# Substitutions in a minibinder against a RelE/ParE family toxin

The binder covers a mixed surface on a bacterial type II toxin-antitoxin system toxin of the RelE/ParE family. A strand runs along one edge, and the neighbouring helices present a hydrophobic patch bordered by basic and acidic side chains. The 80-residue minibinder meets this surface mainly through its second and third helices. All structures and binding outcomes described here are computed, and none is measured.

Target sequence: MNNAFHYQVRVLRPAERDYFQILDYLMEKSPQAAEKFEEKFIKILERLKRSPFFGKIPNDKELRVEGYRMAILGKYLVFYIVQGTVVEVHRIIHGARDYLKILRGY

Starting binder sequence: DVVEEVLEAMEVLLSELDSILENSPNIDSETKIKILTEHFIIFLALFAKVKNPEERKEVKRKFSEGFDKIKDKFEEKEEQ

Each design is made from, and compared with, the incumbent, meaning the best design so far. Substitutions are always in the binder, and target residues are labelled as such.

## E30K

E30K versus the incumbent: predicted binding is equivalent. In helix 2, E30 rests against target Q8 and hydrogen-bonds to target T85. Lysine keeps both interactions and also reaches target V86. These partners are uncharged, which may explain why reversing the charge matters so little. The starting design remains the incumbent.

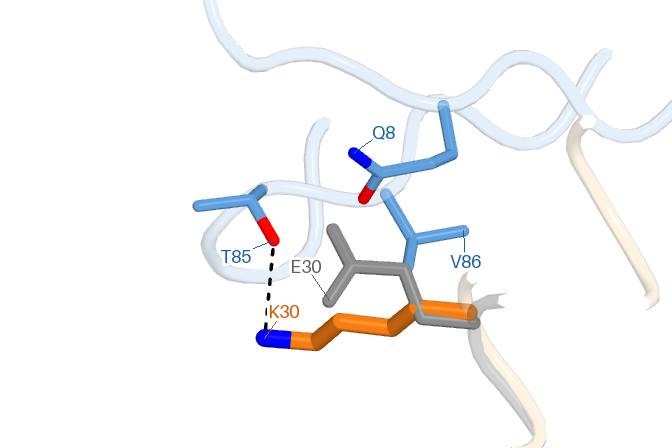
E30K beside target Q8, T85 and V86, with the old side chain in gray, the new one in orange and target residues in blue. In every panel, a dashed line is a polar contact in that particular model; only those that persist from model to model count as bonds in the text.

## L44F

L44F likely disfavors complex formation, and strongly. L44 of helix 2 sits among target Y19, F20, F41 and I42, and with phenylalanine the binder cannot be placed reliably. The pocket appears to suit a branched aliphatic side chain while lacking room for a rigid ring. Leucine stays.

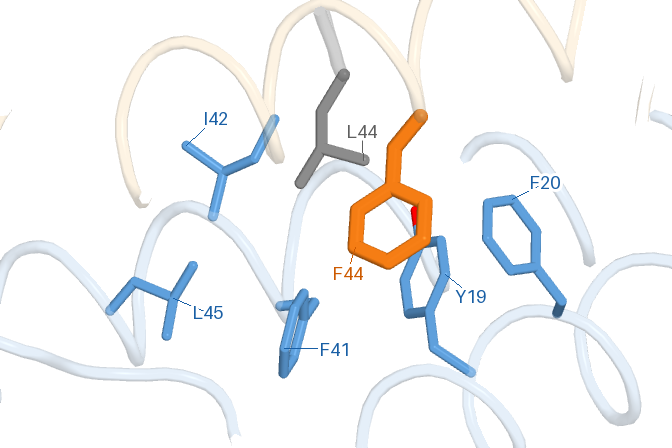
L44F among target Y19, F20, F41, I42 and L45.

## A45E

Predicted affinity for the A45E variant goes up. A45 in helix 2 only grazes target I42, and the glutamate has no consistent partner, so no direct contact explains the gain. Further along the helix, E30 gains a salt bridge to target R10, I33 meets target L12 and T37 packs against target R10. Their hydrogen bonds to target T85 and V9 and packing against target V86 are lost. The benefit may come from this resettling along the strand. A45E is carried forward.

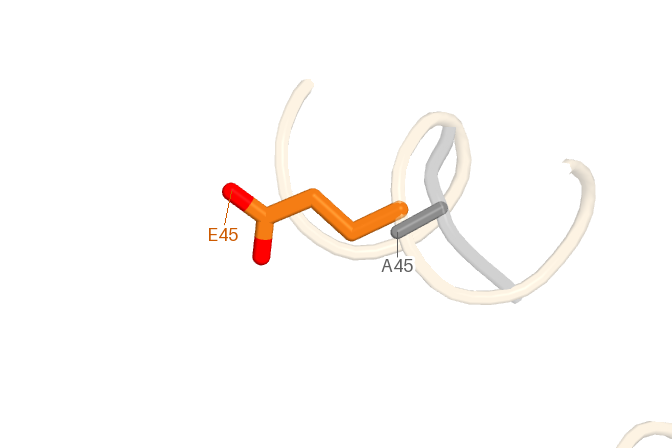
A45E, with no target residue near enough to be drawn.

## S64A

On a first look at the prediction, S64A seems binding-neutral. S64 in helix 3 just brushes target F20, and alanine makes no lasting contact. The hydroxyl apparently contributes little, and the incumbent is unchanged.

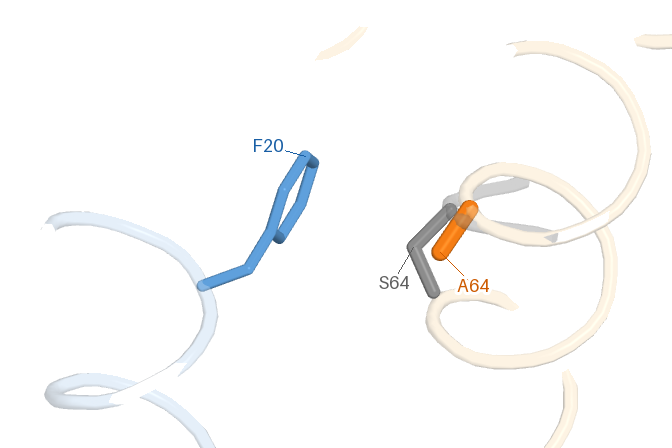
S64A near target F20.

## F47D

F47D versus the incumbent: predicted binding is much weaker. F47 in helix 2 lies against target L23, M27 and E38, whereas the aspartate variant yields no trustworthy pose. The substitution removes a broad nonpolar face and would put a negative charge near target E38, and either could be costly. It is discarded.

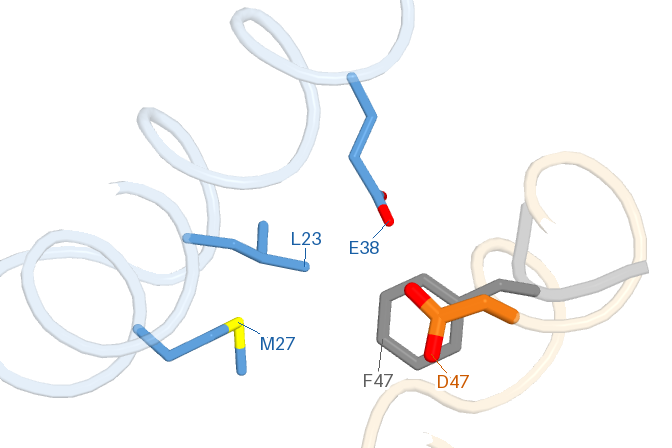
F47D beside target L23, M27 and E38.

## D72E

D72E likely leaves complex formation unaffected. D72 in helix 3 forms a salt bridge with target R13, which the longer glutamate does not maintain. That pairing therefore seems dispensable, perhaps because E75 can engage the same arginine. The incumbent keeps D72.

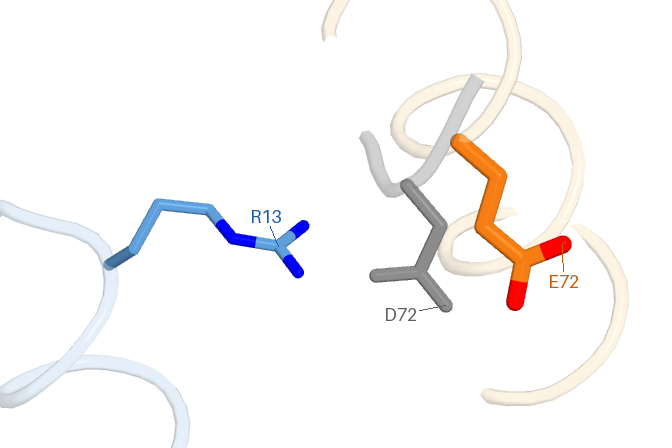
D72E near target R13.

## F47L

Predicted affinity for the F47L variant goes down sharply. Leucine only skims target L23 and E38 and loses the phenylalanine's contact with target M27. Together with F47D, this suggests that hydrophobicity alone is insufficient and that the site needs the reach and flat surface of the ring. F47 is retained.

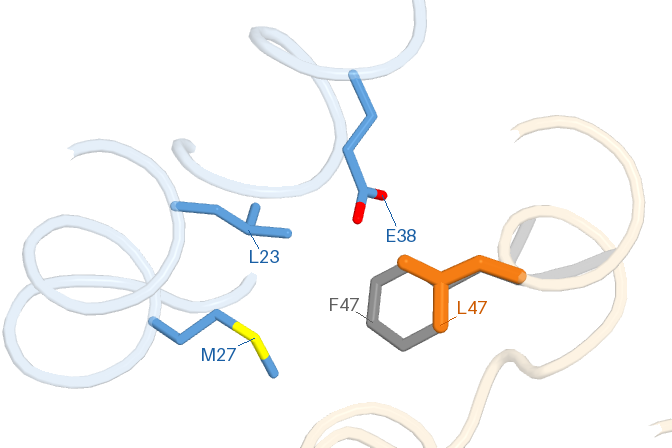
F47L beside target L23, M27 and E38.

## K57N

In the model, K57N seems to hurt binding. K57 in helix 3 forms a salt bridge with target E28, while the shorter, neutral asparagine merely grazes target M27. Nearby, P53 loses its contact with target P31. A long cation appears to help secure this acidic edge, and the lysine stays.

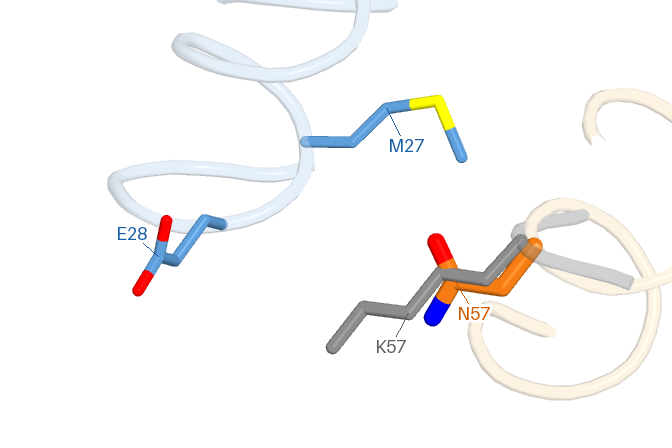
K57N near target M27 and E28.

## E30Y+R56K

E30Y+R56K versus the incumbent: predicted binding is weaker. Tyrosine gives up the salt bridge from E30 to target R10 and lies against target Q8 and V86 instead. In helix 3, lysine preserves the salt bridge from R56 to target E38 and adds packing against target M27. T37 also moves its hydrogen bond from the backbone of target V11 to that of target V9. This design alone cannot apportion the loss between the substitutions, and neither is kept.

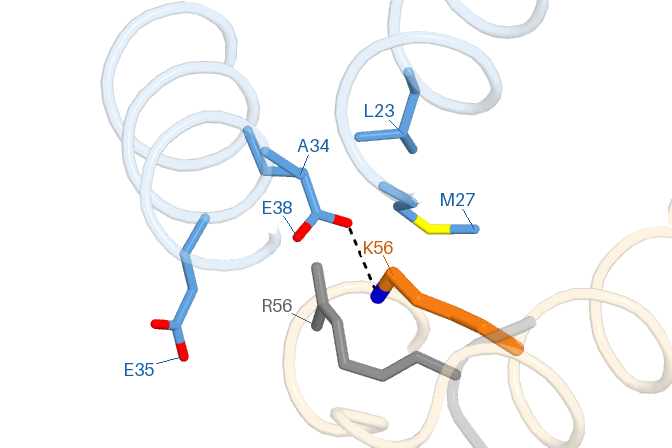
R56K among target L23, M27, A34, E35 and E38.

## S64W

S64W likely disfavors complex formation by a wide margin. Where serine hardly reaches target F20, tryptophan presses against target E16, R17 and F20. The binder shifts, losing the contacts of E30 and T37 with target R10 and of I33 with target L12. Since alanine is tolerated, the likely problem is bulk, with the new contacts made at the expense of the overall fit. S64 remains.

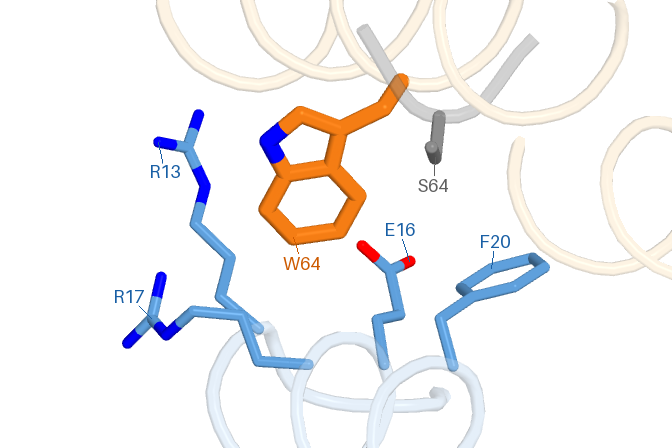
S64W beside target R13, E16, R17 and F20.

## R56K

Predicted affinity for the R56K variant goes down. Lysine again pairs with target E38 and touches target M27, but F40 loses its packing against target Y19 and F41, and E45 comes close to the like-charged target E46. Charge alone evidently does not reproduce arginine, whose longer reach and broad guanidinium group may seat the binder better. R56K could thus account for the loss in E30Y+R56K, and it is not adopted.

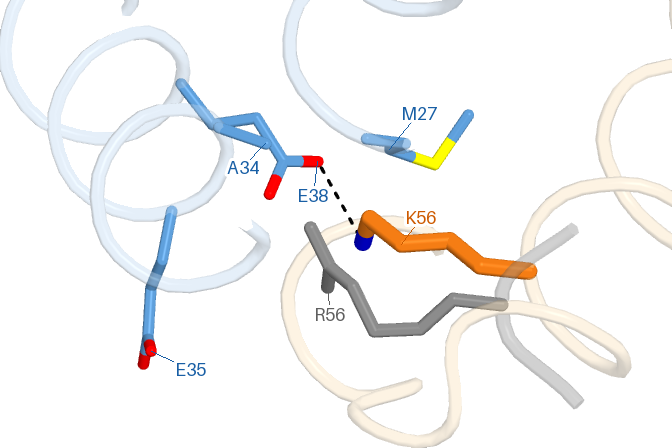
R56K among target M27, A34, E35 and E38.

## K34D+Q80N

Judging from the prediction, K34D+Q80N seems to help binding. K34 in helix 2 packs against target Q8. Aspartate keeps that contact and adds packing and a salt bridge with target R10, placing a complementary charge by the basic strand. Residue 80, at the binder's C terminus, has no stable contact as either glutamine or asparagine. K34D is the more plausible cause, although it is not tested alone. Both substitutions enter the incumbent.

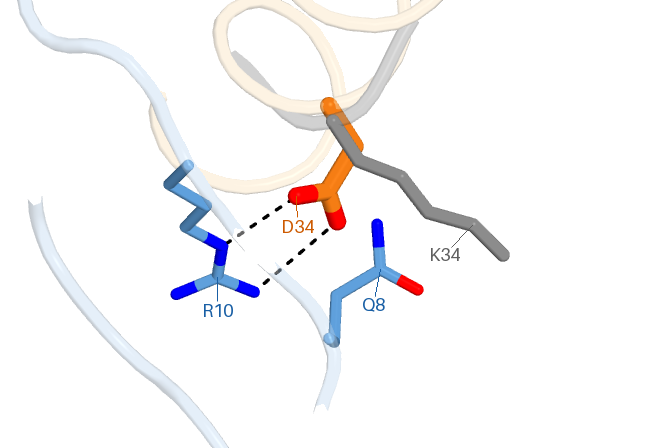
K34D beside target Q8 and R10.

## F40V

F40V versus the incumbent: predicted binding is far weaker. From helix 2, F40 spans target V11, E16, Y19, F20 and F41, linking the strand to the helical patch. Valine reaches only target E16 and F20, probably leaving a gap in the middle of the interface. F40 is retained.

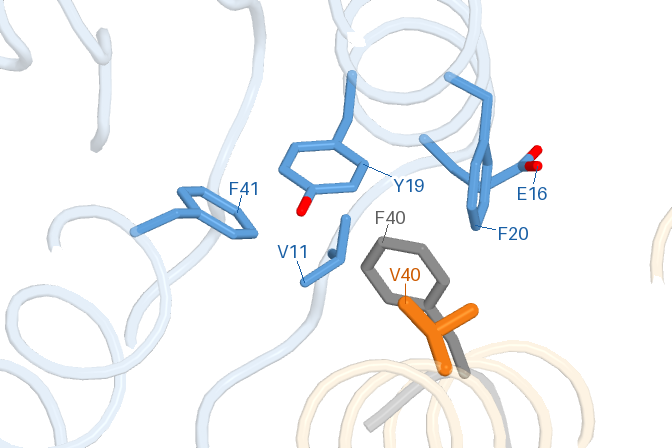
F40V among target V11, E16, Y19, F20 and F41.

## R56N

R56N likely disfavors complex formation severely. Arginine pairs with target E38, but the asparagine variant has no dependable modelled pose. Asparagine lacks both charge and length, and its larger penalty relative to lysine suggests that both matter. The incumbent keeps R56.

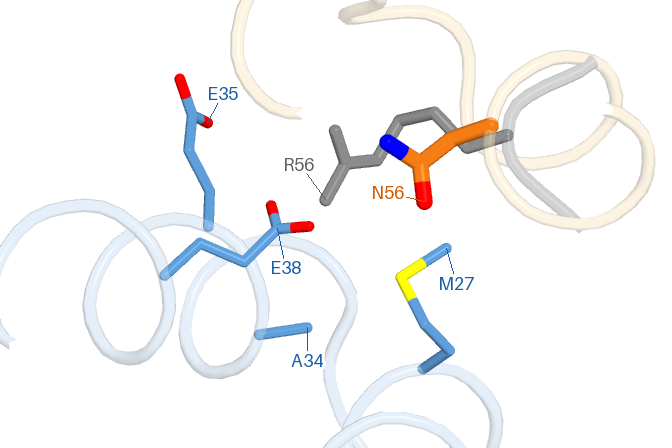
R56N near target M27, A34, E35 and E38.

## F67L

Predicted affinity for the F67L variant goes up. F67 in helix 3 lies against target E16, whereas leucine only lightly touches target E16 and F20. Elsewhere, F74 gains packing against target R13, E75 a salt bridge with target R17, and D34 a hydrogen bond to target Q8, while I41 loses contact with target L45. The smaller side chain may let the end of helix 3 settle against the target's arginines. F67L is carried forward.

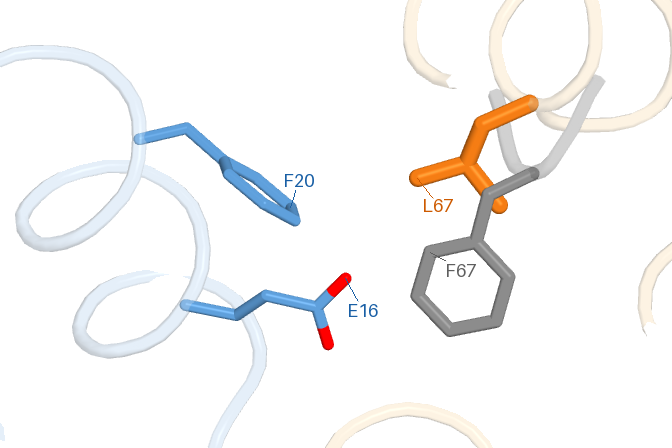
F67L near target E16 and F20.

## A48V

As modelled, A48V seems to hurt binding. A48 in helix 2 has no persistent target contact. Valine brushes target E38 and I42, and I41 regains target L45, so the contacts do not explain the loss. Valine's lower helix propensity is one possible cause. Alanine stays.

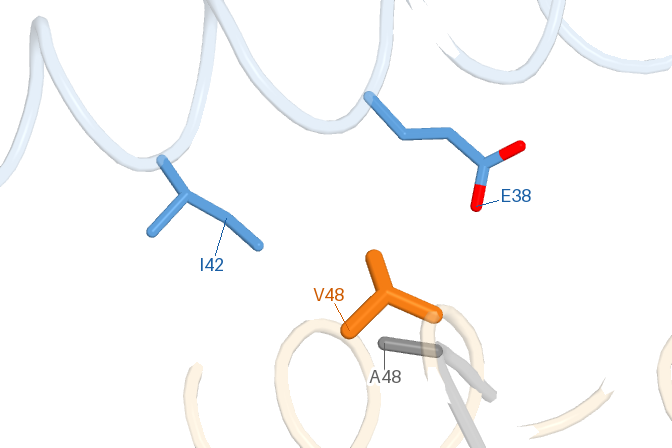
A48V near target E38 and I42.

## E30Y+F47L

E30Y+F47L versus the incumbent: predicted binding is much weaker. Tyrosine still rests on target R10 but cannot form the glutamate's salt bridge. Leucine keeps target E38 while losing target L23 and M27. F47L alone carries a large penalty in an earlier incumbent and may suffice to explain this one, leaving the effect of E30Y unresolved. Neither is kept.

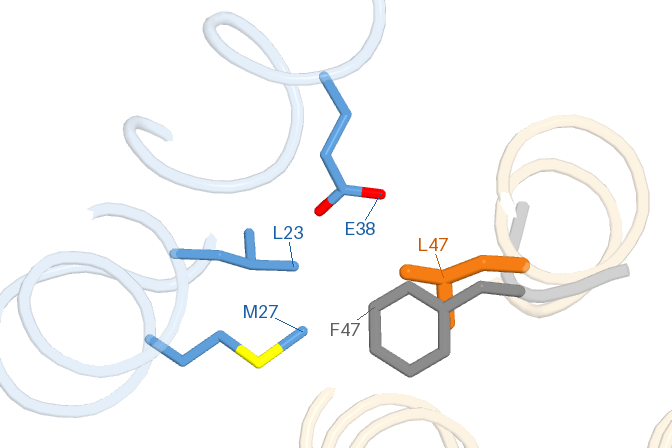
F47L beside target L23, M27 and E38.

## F40H+K57Y

F40H+K57Y likely disfavors complex formation heavily. No credible pose emerges, so the new contacts are unknown. Histidine puts a smaller, more polar ring where F40 meets target V11, Y19, F20 and F41, and tyrosine removes the charge that pairs K57 with target E28. Other substitutions at each position also fare poorly, so either could contribute. The incumbent stands.

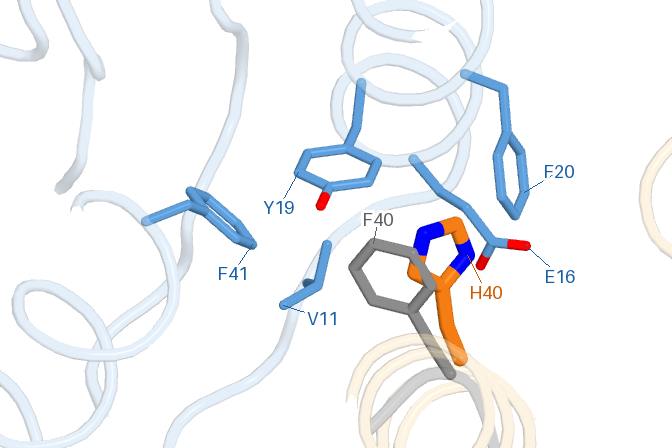
F40H among target V11, E16, Y19, F20 and F41, with the variant laid onto the earlier design's pose.

## F63L+F74N

Predicted affinity for the F63L+F74N variant goes down steeply. Both positions are in helix 3. Leucine maintains the contact of F63 with target F20, but asparagine loses that of F74 with target R13. F43 also parts from target F20, and E75 from target R17. Weaker packing around target F20, loss of the ring against the arginine, or both may be responsible. Neither substitution is adopted.

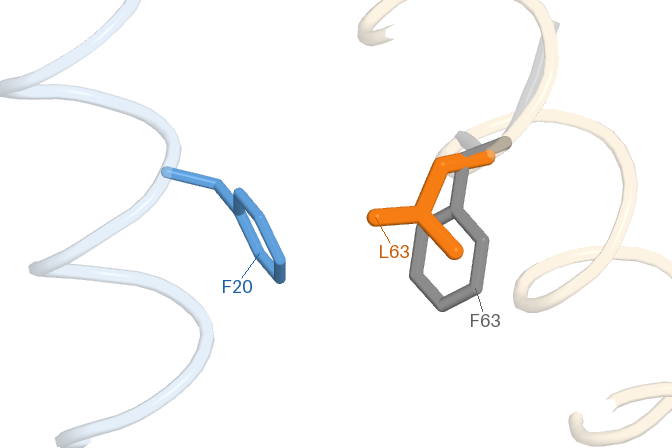
F63L beside target F20.

## The best design and what the target favors

The best design carries K34D+A45E+F67L+Q80N. It is predicted to bind far better than the starting design, with a confidently modelled interface.

Final binder sequence: DVVEEVLEAMEVLLSELDSILENSPNIDSETKIDILTEHFIIFLELFAKVKNPEERKEVKRKFSEGLDKIKDKFEEKEEN

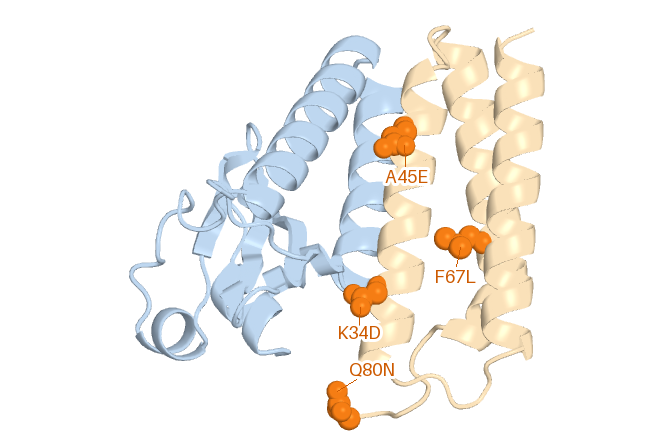
The final complex, with the target in pale blue, the binder in pale orange and side chains that differ from the start as orange spheres.

The predictions favor a closely fitted hydrophobic core on helix 2. Phenylalanine suits position 40, against target V11, Y19, F20 and F41, and position 47, against target L23 and M27. Leucine suits position 44, against target Y19, F41 and I42. On helix 3, F63 and F74 are worth retaining against target F20 and R13, although their roles are not separated.

Around this core, the predictions favor complementary charges. Arginine at 56 and lysine at 57 meet target E38 and E28, and the untested K60 pairs with target D24. At the basic end, E30 and D34 face target R10, and E75 faces target R13 and R17. Leucine at 67 and glutamate at 45 are also favored, apparently through indirect effects.

The predictions argue against shrinking the rings at 40 and 47, replacing the arginine at 56, neutralizing 57, or adding bulk at 44, 48 and 64. On this surface, a larger side chain that touches more of the target can still lower predicted affinity.